Substitutions in an antibody Fv against a bacterial plasmid stabilization system protein

Target, a bacterial plasmid stabilization system protein (residues cited without a prefix): MRVDWTATALSDLDAIHAFIAADSPHYATAVVDRFTARCTQISAFPYSGEMVPEYQREDIREVLEYSYRMIYLVAQPVTWVLAVVHGAKPLPETPPTP

Starting Fv (heavy chain H: and light chain L:, each numbered sequentially): VH: EVQLQQFGAELVKPGASVKISCKASGYTFTNYAIDWVKQSHGKSLEWIGDIYSGDGMTVYNQKFKGKATLTVDKSSSTAYMELRSLTSEDTAIYYCARVRGYAMIHWGQGTSVTVSS VL: DIVMTQSPSSLSVSAGEKVTMSCKSSQSLYEENLDEIFLAWYQQKPGQPPKLLISGASYRASGVPDRFTGSGSGTDFTLTISSVQAEDLAVYYCQNIHLFRKTFGAGTKLELK

Predicted complex (target, then binder):
Amino acid sequence: MRVDWTATALSDLDAIHAFIAADSPHYATAVVDRFTARCTQISAFPYSGEMVPEYQREDIREVLEYSYRMIYLVAQPVTWVLAVVHGAKPLPETPPTP
Amino acid sequence: EVQLQQFGAELVKPGASVKISCKASGYTFTNYAIDWVKQSHGKSLEWIGDIYSGDGMTVYNQKFKGKATLTVDKSSSTAYMELRSLTSEDTAIYYCARVRGYAMIHWGQGTSVTVSS
Amino acid sequence: DIVMTQSPSSLSVSAGEKVTMSCKSSQSLYEENLDEIFLAWYQQKPGQPPKLLISGASYRASGVPDRFTGSGSGTDFTLTISSVQAEDLAVYYCQNIHLFRKTFGAGTKLELK
């Protein structure tokens, strides 16, 4: 299963990396590696994430990595990472779209 | 229900070490960090450090580098903090807390450590 | 280090009154790249661990009554209790929640007359 990232999700990851790298470039690299490992999980097992409670859709899943919610859309032929968001931060009322 | 179980009170002598535990239940342990916090009597809270339970990577408050060592045991869903070279200034209640969104959303009941000669 | 300054150190009020307490940080807690405010409020009742009330300066944690309101941005933050209840007797702490630099204020003690 191929996993792609929306422009929004790439921007989210870049912002998280820059935020952490200001204090620790090494830790920022570790965070990117954690998200890469989560993409491998999603690619192999698209439904292994939990359904996002806010959206109540079977095709919109999340995995948690530290303080972040990695929100993805299970689709064919490509599963899309839609956003990477802060765990306490409210999600938009409508799901992000690819 | 999320629980962070901390046990007991520790009475220890100066110069000794103590290792205190924080057993997590009710959530996927490896998806979250555990923070440790010190509260001395009559004083505010001090953040000691953060450990990500998924990979064991740590961030320490500079004041506690060399004093505290944070570890996790994934198989038992337990976080540990070892305090070394204890002095009377280490007498405090020590909390563990589960982190989400950088905030400490669930707290253990604390372990009281008393350092006396 | 980011210094968190809370005022007043204590408050004494009657039940039903509105209270407001202040928390000031020595540096901005707003992270533009994340659009996030790295400020939390905790309540600690006597003999209990702290309990999260508010994160992101204004987002109430699950189960927190709507009489608790957080506001502010940058360096100046407030916690407001619109109608104090007897069970609100506690010390209230603000915290900078930035991963590498987490620091607590000294607390504001709320007492009821």

All structures and outcomes described here were computed, and none was measured by experiment.

Trial 1. With H:D50→P, H:Y102→W and L:L34→E, the Fv was expected to be a much weaker binder than the starting design. H:D50 had hydrogen-bonded to target Y66, while H:Y102 had packed against F19, S67 and Y68 and hydrogen-bonded to Y68. L:L34 had rested on helical A15, I16 and F19, a nonpolar patch probably ill suited to glutamate. The variant could not be placed reliably on the target, and the starting design was kept.

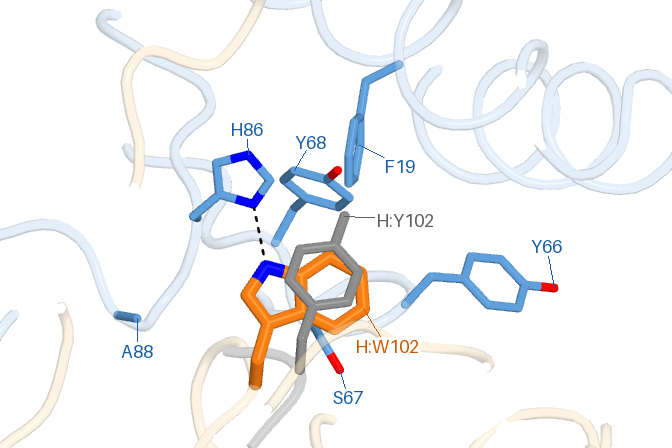
H:Y102→W near target F19, S67, Y68 and H86, with the old side chain gray, the new one orange and target residues blue. In every panel, a dashed line is a polar contact in that particular model; the text goes by what most predictions agree on, which may be fewer bonds.

Trial 2. H:Y52→D, L:F38→W and L:H98→W also gave a far weaker predicted binder, with no dependable pose. H:Y52 in CDR-H2 had lain against R34, E65 and Y66 and hydrogen-bonded to E65, which an aspartate might repel. Both light-chain residues had touched F19, where two tryptophans may have been too bulky.

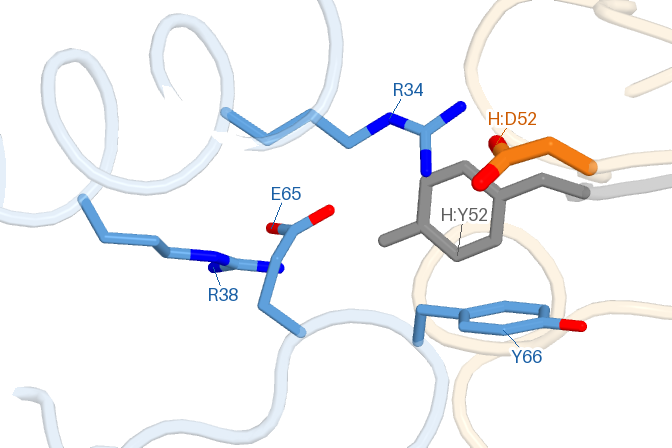
H:Y52→D laid onto the earlier design's pose, beside target R34, E65 and Y66.

Trial 3. The combination of H:A33→N, H:Y102→I and L:H98→N was expected to bind much more weakly. H:A33 had packed on Y66, and the other two residues on F19. Isoleucine lacks both the ring and the hydroxyl with which H:Y102 had engaged Y68, a plausible cost, although the new contacts could not be established.

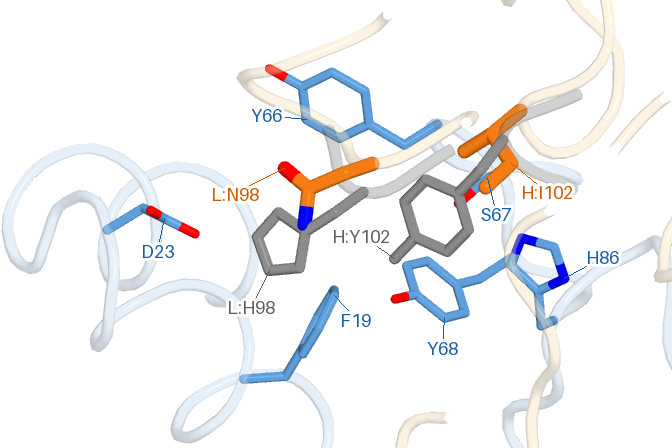
H:Y102→I and L:H98→N with target F19, Y66, S67 and Y68.

Trial 4. A far weaker binder was predicted for H:Y52→N, H:D55→S and L:N33→D, and its placement was uncertain. The heavy-chain substitutions removed a large side chain next to Y66 and the charge behind the salt bridge from H:D55 to R34. L:N33 had only grazed A15 and A18, so the CDR-H2 changes seemed the likelier cause.

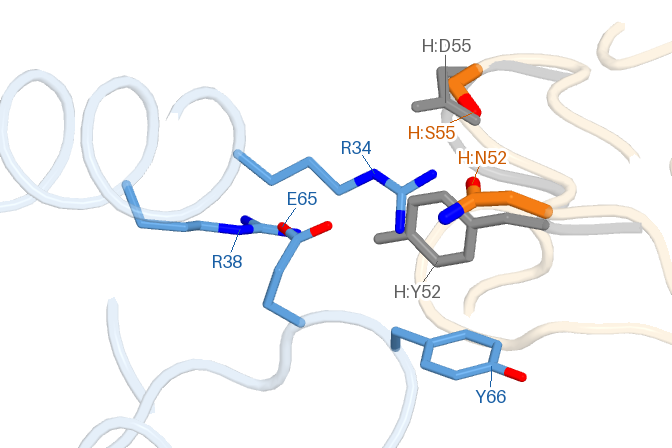
H:Y52→N and H:D55→S superposed on the earlier design's pose, near target R34, E65 and Y66.

Trial 5. Together, H:D55→N, L:E36→N and L:F100→H made the Fv a much weaker binder in prediction. Asparagine resembles H:D55 in shape but cannot form its salt bridge to R34. L:E36 had contacted H86, and L:F100 in CDR-L3 had covered I20, D23, S24 and Y27, where a more polar ring might pack less well. No trustworthy complex emerged to separate these effects.

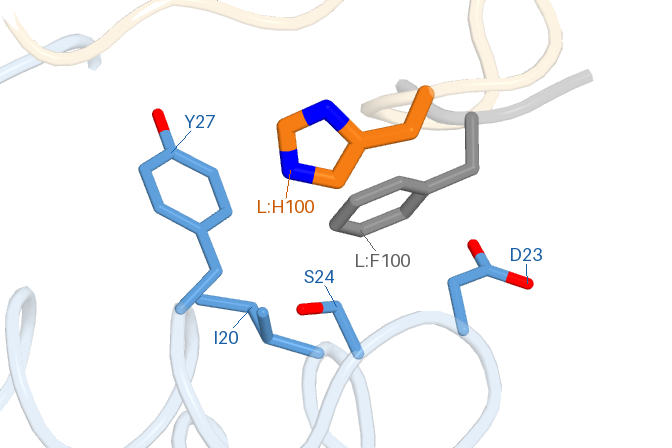
L:F100→H beside target I20, D23, S24 and Y27.

Trial 6. The variant carrying H:N31→W, H:R100→G and L:H98→K was expected to be a far weaker binder and had no convincing pose. H:N31 had hydrogen-bonded to R38, packed on L64 and paired its backbone with that of Y66, an arrangement tryptophan could crowd. Glycine removed the positive charge of H:R100 from beside R69 but offered no packing in return, while lysine put a charge next to F19.

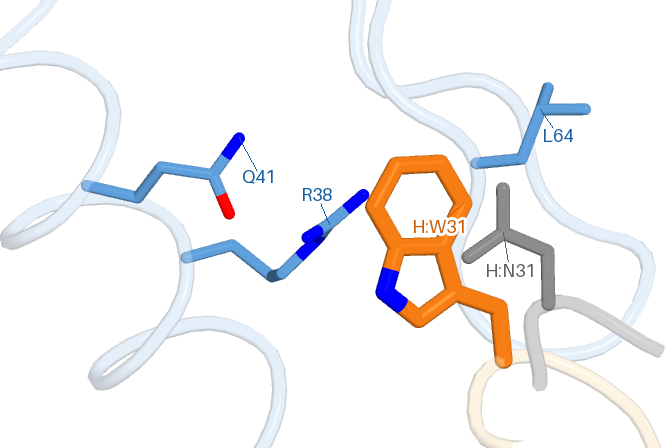
H:N31→W near target R38, Q41 and L64.

Trial 7. H:Y102→Q with L:F100→N likewise yielded a much weaker predicted binder. Each exchanged an aromatic ring for a polar amide, one against F19 and Y68, the other against I20 and Y27. The pose became unreliable, suggesting that at least one of these rings helped anchor the Fv.

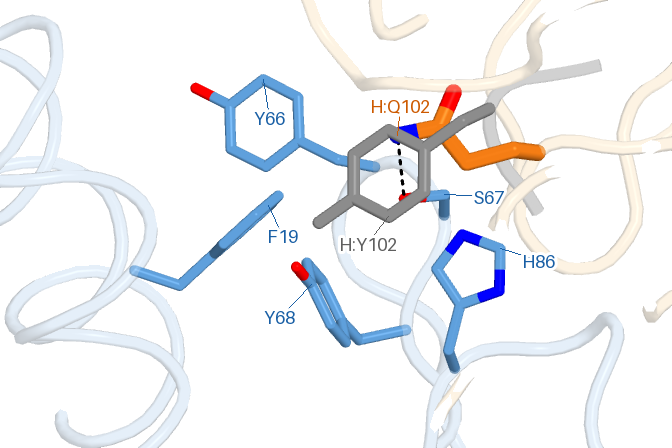
H:Y102→Q with target F19, S67, Y68 and H86.

Trial 8. After H:Y102→L, L:L34→F and L:D35→E, the Fv was again expected to be a far weaker binder. In CDR-L1, L:L34 had packed on A15, I16 and F19, and L:D35 had made a backbone hydrogen bond to K89. Those two substitutions preserved their chemical character, whereas leucine gave up the ring and hydroxyl of H:Y102. That loss was the likelier cause, but the pose was too uncertain to confirm it.

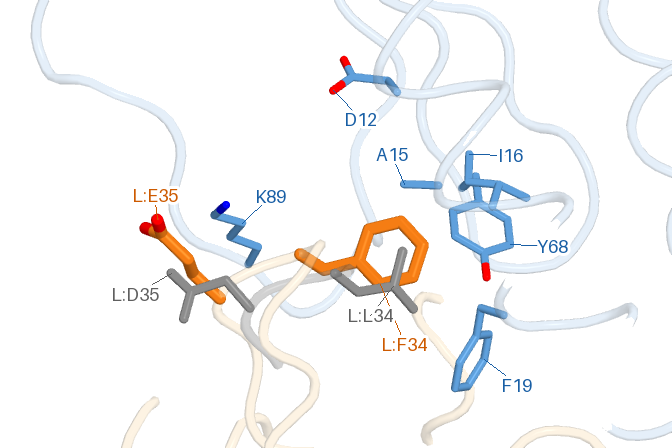
L:L34→F and L:D35→E near target A15, I16, F19 and K89.

Trial 9. L:Y59→A, L:H98→N and L:F100→S produced a design predicted to be a much weaker binder. All three removed rings, which had lain against P90, F19 and the I20–Y27 stretch, respectively. The smaller side chains probably left too much surface uncovered, though no secure pose was found.

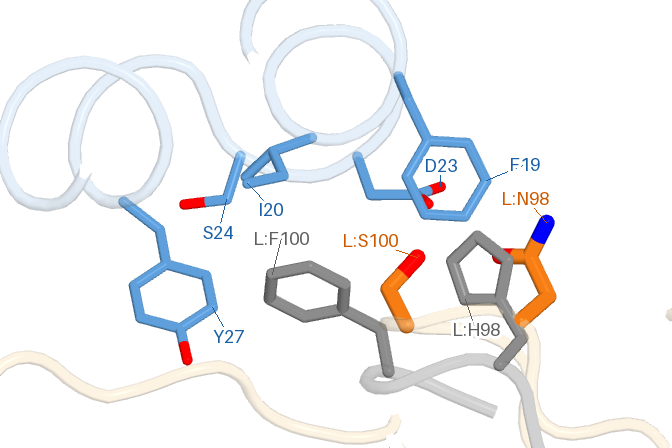
L:F100→S and L:H98→N beside target F19, I20, D23 and Y27.

Trial 10. A weaker binder was expected from H:D50→F, H:R100→H and L:H98→F. H:H100 packed on G87, replacing the like-charge pairing with R69, and L:F98 kept the contact with F19. H:M57 also gained Y66, and L:L99 gained I20. However, H:F50 made no lasting contact in place of the hydrogen bond to Y66, and L:D35 lost its backbone bond to K89. These polar losses may have outweighed the added packing.

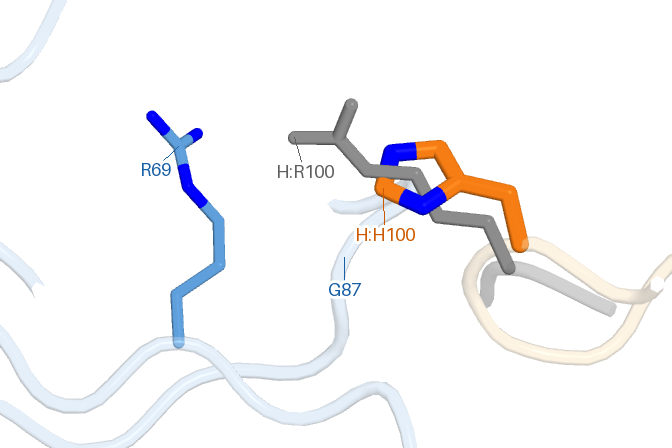
H:R100→H next to target R69 and G87.

Trial 11. The pair H:G101→S and L:Y59→L was predicted to give a far weaker binder, with no reliable placement. H:G101 in CDR-H3 had just brushed S67, H86, G87 and A88, where even a small side chain might not fit. Leucine also removed the ring that had rested on P90. The starting sequence remained the best design so far.

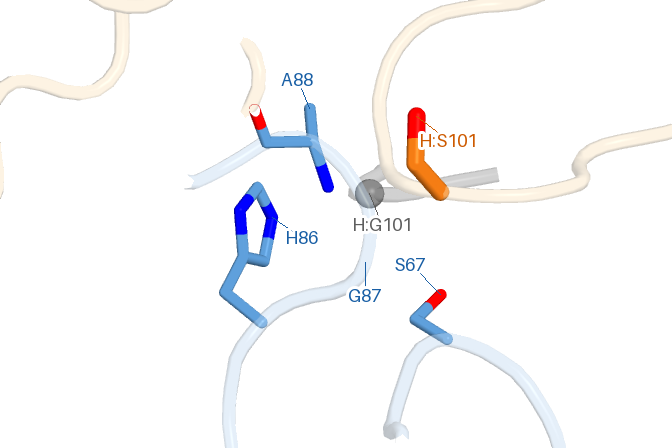
H:G101→S laid onto the earlier design's pose, among target S67, H86, G87 and A88.

Trial 12. With H:Y52→L, H:R100→Y and L:L34→F, the Fv was expected to be a stronger binder. H:L52 gave up R34 and E65 and packed on Y27, V31 and Y66, a surface suited to a nonpolar side chain. H:Y100 lay against S67 and G87 without repelling R69. L:F34 retained A15, I16 and F19 and made a backbone hydrogen bond to K89, while L:D35 lost its own. New hydrogen bonds linked H:N31 and the H:T30 backbone to R34, and H:D50 to Y27, although H:Y32 left L64. No single substitution could be credited, and all three passed into the new best design so far.

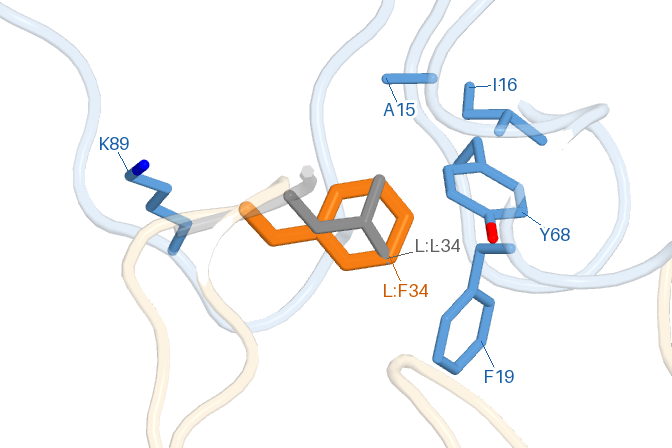
L:L34→F with target A15, I16, F19, Y68 and K89.

Trial 13. Adding H:N31→T and L:L99→P gave a stronger predicted binder than the trial 12 design, and both were carried forward. H:T31 kept the backbone pairing with Y66 but lost the hydrogen bonds to R34 and R38. L:P99 packed on F19, whereas leucine had touched I20 and Y27. The contacts alone did not explain the gain, though proline may have stiffened CDR-L3 in a useful shape.

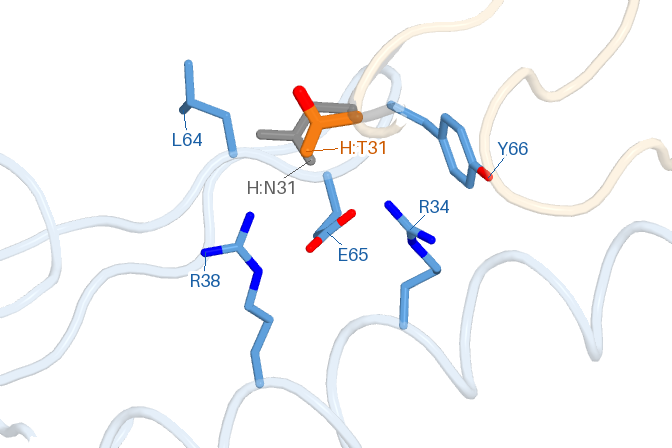
H:N31→T near target R34, R38 and Y66.

Trial 14. Relative to the best design so far, H:G54→L, L:S55→L and L:R101→G were expected to make a much weaker binder. H:G54 had formed a backbone hydrogen bond to Y66, an approach leucine could obstruct. Glycine ruled out the salt bridge from L:R101 to D23, while the framework residue L:S55 had scarcely reached A88. The variant lacked a credible pose and was dropped.

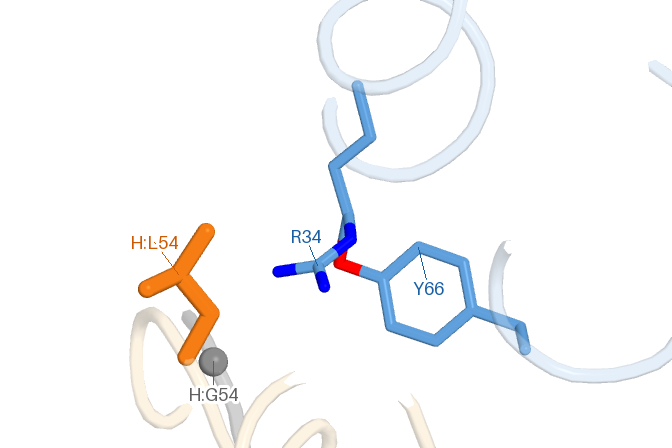
H:G54→L beside target R34 and Y66.

Trial 15. H:G101→R, L:N33→Q and L:E36→R resulted in a far weaker predicted binder, whose pose was unresolved. The backbone of H:G101 had hydrogen-bonded to S67 and H86, probably leaving little room for arginine. L:E36 had hydrogen-bonded to H86 and packed on it and on K89, which a positive charge might repel. L:N33 had only skimmed A15 and F19. None of the three was kept.

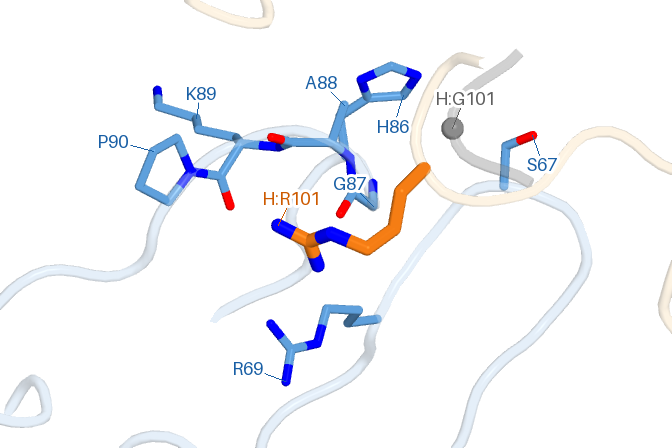
H:G101→R superposed on the earlier design's pose, near target S67, R69, H86 and G87.

Trial 16. The design with H:M57→I, L:E36→W and L:H98→N was expected to be a stronger binder than that of trial 13. L:W36 gave up the hydrogen bond to H86 but spread across H86, A88, K89 and P90, a loop apparently suited to a broad ring. H:I57 kept H26 and Y27 while losing A30, and L:N98 made only slight contact with F19. In addition, H:Y100 hydrogen-bonded to the G87 backbone and L:D35 formed a salt bridge with K89. All three substitutions entered the best design so far, suggesting that L:H98→N alone had not caused the losses in trials 3 and 9.

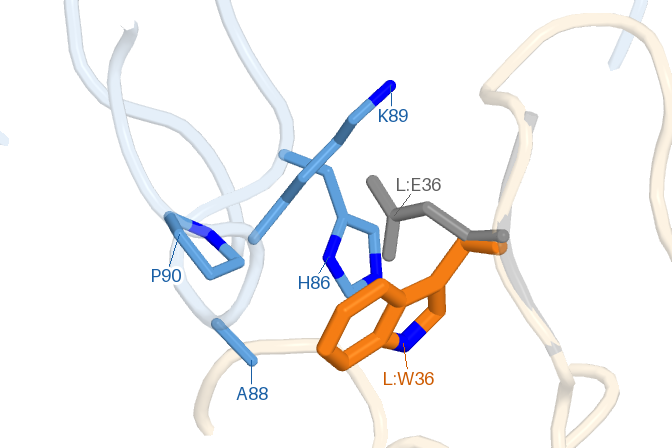
L:E36→W with target H86, A88, K89 and P90.

Trial 17. H:T31→N, H:G101→A and L:Y59→I left the Fv a weaker predicted binder than the trial 16 design. The restored H:N31 kept the backbone pairing with Y66. H:A101 preserved the backbone bonds to S67 and H86 and added packing on G87 and A88, but L:I59 hardly reached P90. Also lost were the H:Y100 bond to G87, the L:D35 salt bridge to K89 and the L:W36 contact with P90. The added methyl group, the missing ring or both may have unsettled this loop, and the substitutions were discarded.

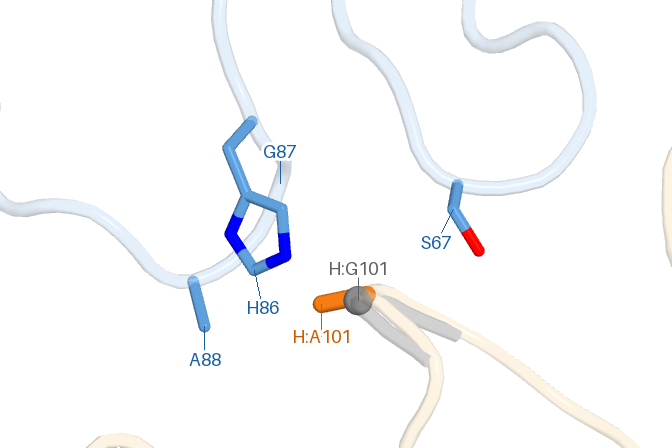
H:G101→A among target S67, H86, G87 and A88.

The best design overall came from trial 16. It carried H:N31→T, H:Y52→L, H:M57→I, H:R100→Y, L:L34→F, L:E36→W, L:H98→N and L:L99→P. Its interface was modelled with confidence, and it was expected to be a much stronger binder than the starting Fv.

Final Fv: VH: EVQLQQFGAELVKPGASVKISCKASGYTFTTYAIDWVKQSHGKSLEWIGDILSGDGITVYNQKFKGKATLTVDKSSSTAYMELRSLTSEDTAIYYCARVYGYAMIHWGQGTSVTVSS VL: DIVMTQSPSSLSVSAGEKVTMSCKSSQSLYEENFDWIFLAWYQQKPGQPPKLLISGASYRASGVPDRFTGSGSGTDFTLTISSVQAEDLAVYYCQNINPFRKTFGAGTKLELK

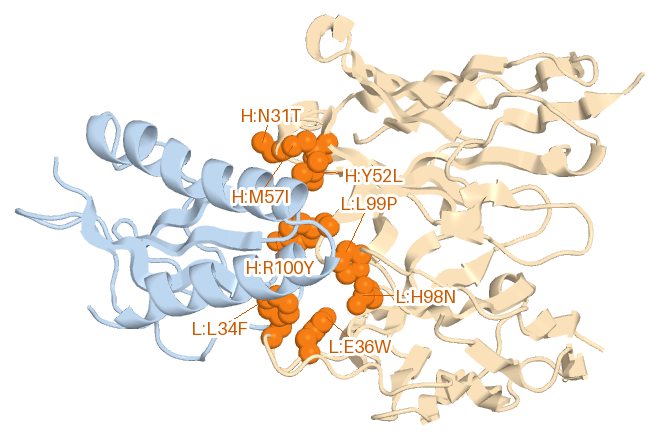
The whole final complex, with the target pale blue, the Fv pale orange and side chains that differ from the start as orange spheres.

Because substitutions were always made in groups, the preferences at single positions remained inferences. On the target's helical face, the predictions favored aromatic rings at H:102, L:34 and L:38 around F19, with the H:Y102 hydroxyl reaching Y68, and phenylalanine at L:100 over I20 and Y27. Aliphatic side chains at H:52, H:57 and H:59 suited Y27. Along the H86–P90 stretch, they favored tyrosine at H:100 and L:59 and tryptophan at L:36. The favored polar partners were H:D55 for R34, L:R101 for D23, L:D35 for K89 and H:D50 for Y27, along with glycines at H:54 and H:101, whose backbones bonded to Y66 and to S67 and H86, respectively.

The predictions argued against replacing H:Y102, L:F100 or L:Y59, enlarging either glycine, or removing the charge at H:55 or L:101. They also disfavored small polar residues at H:52, an acidic residue at L:34, and positive charge facing R69 or K89.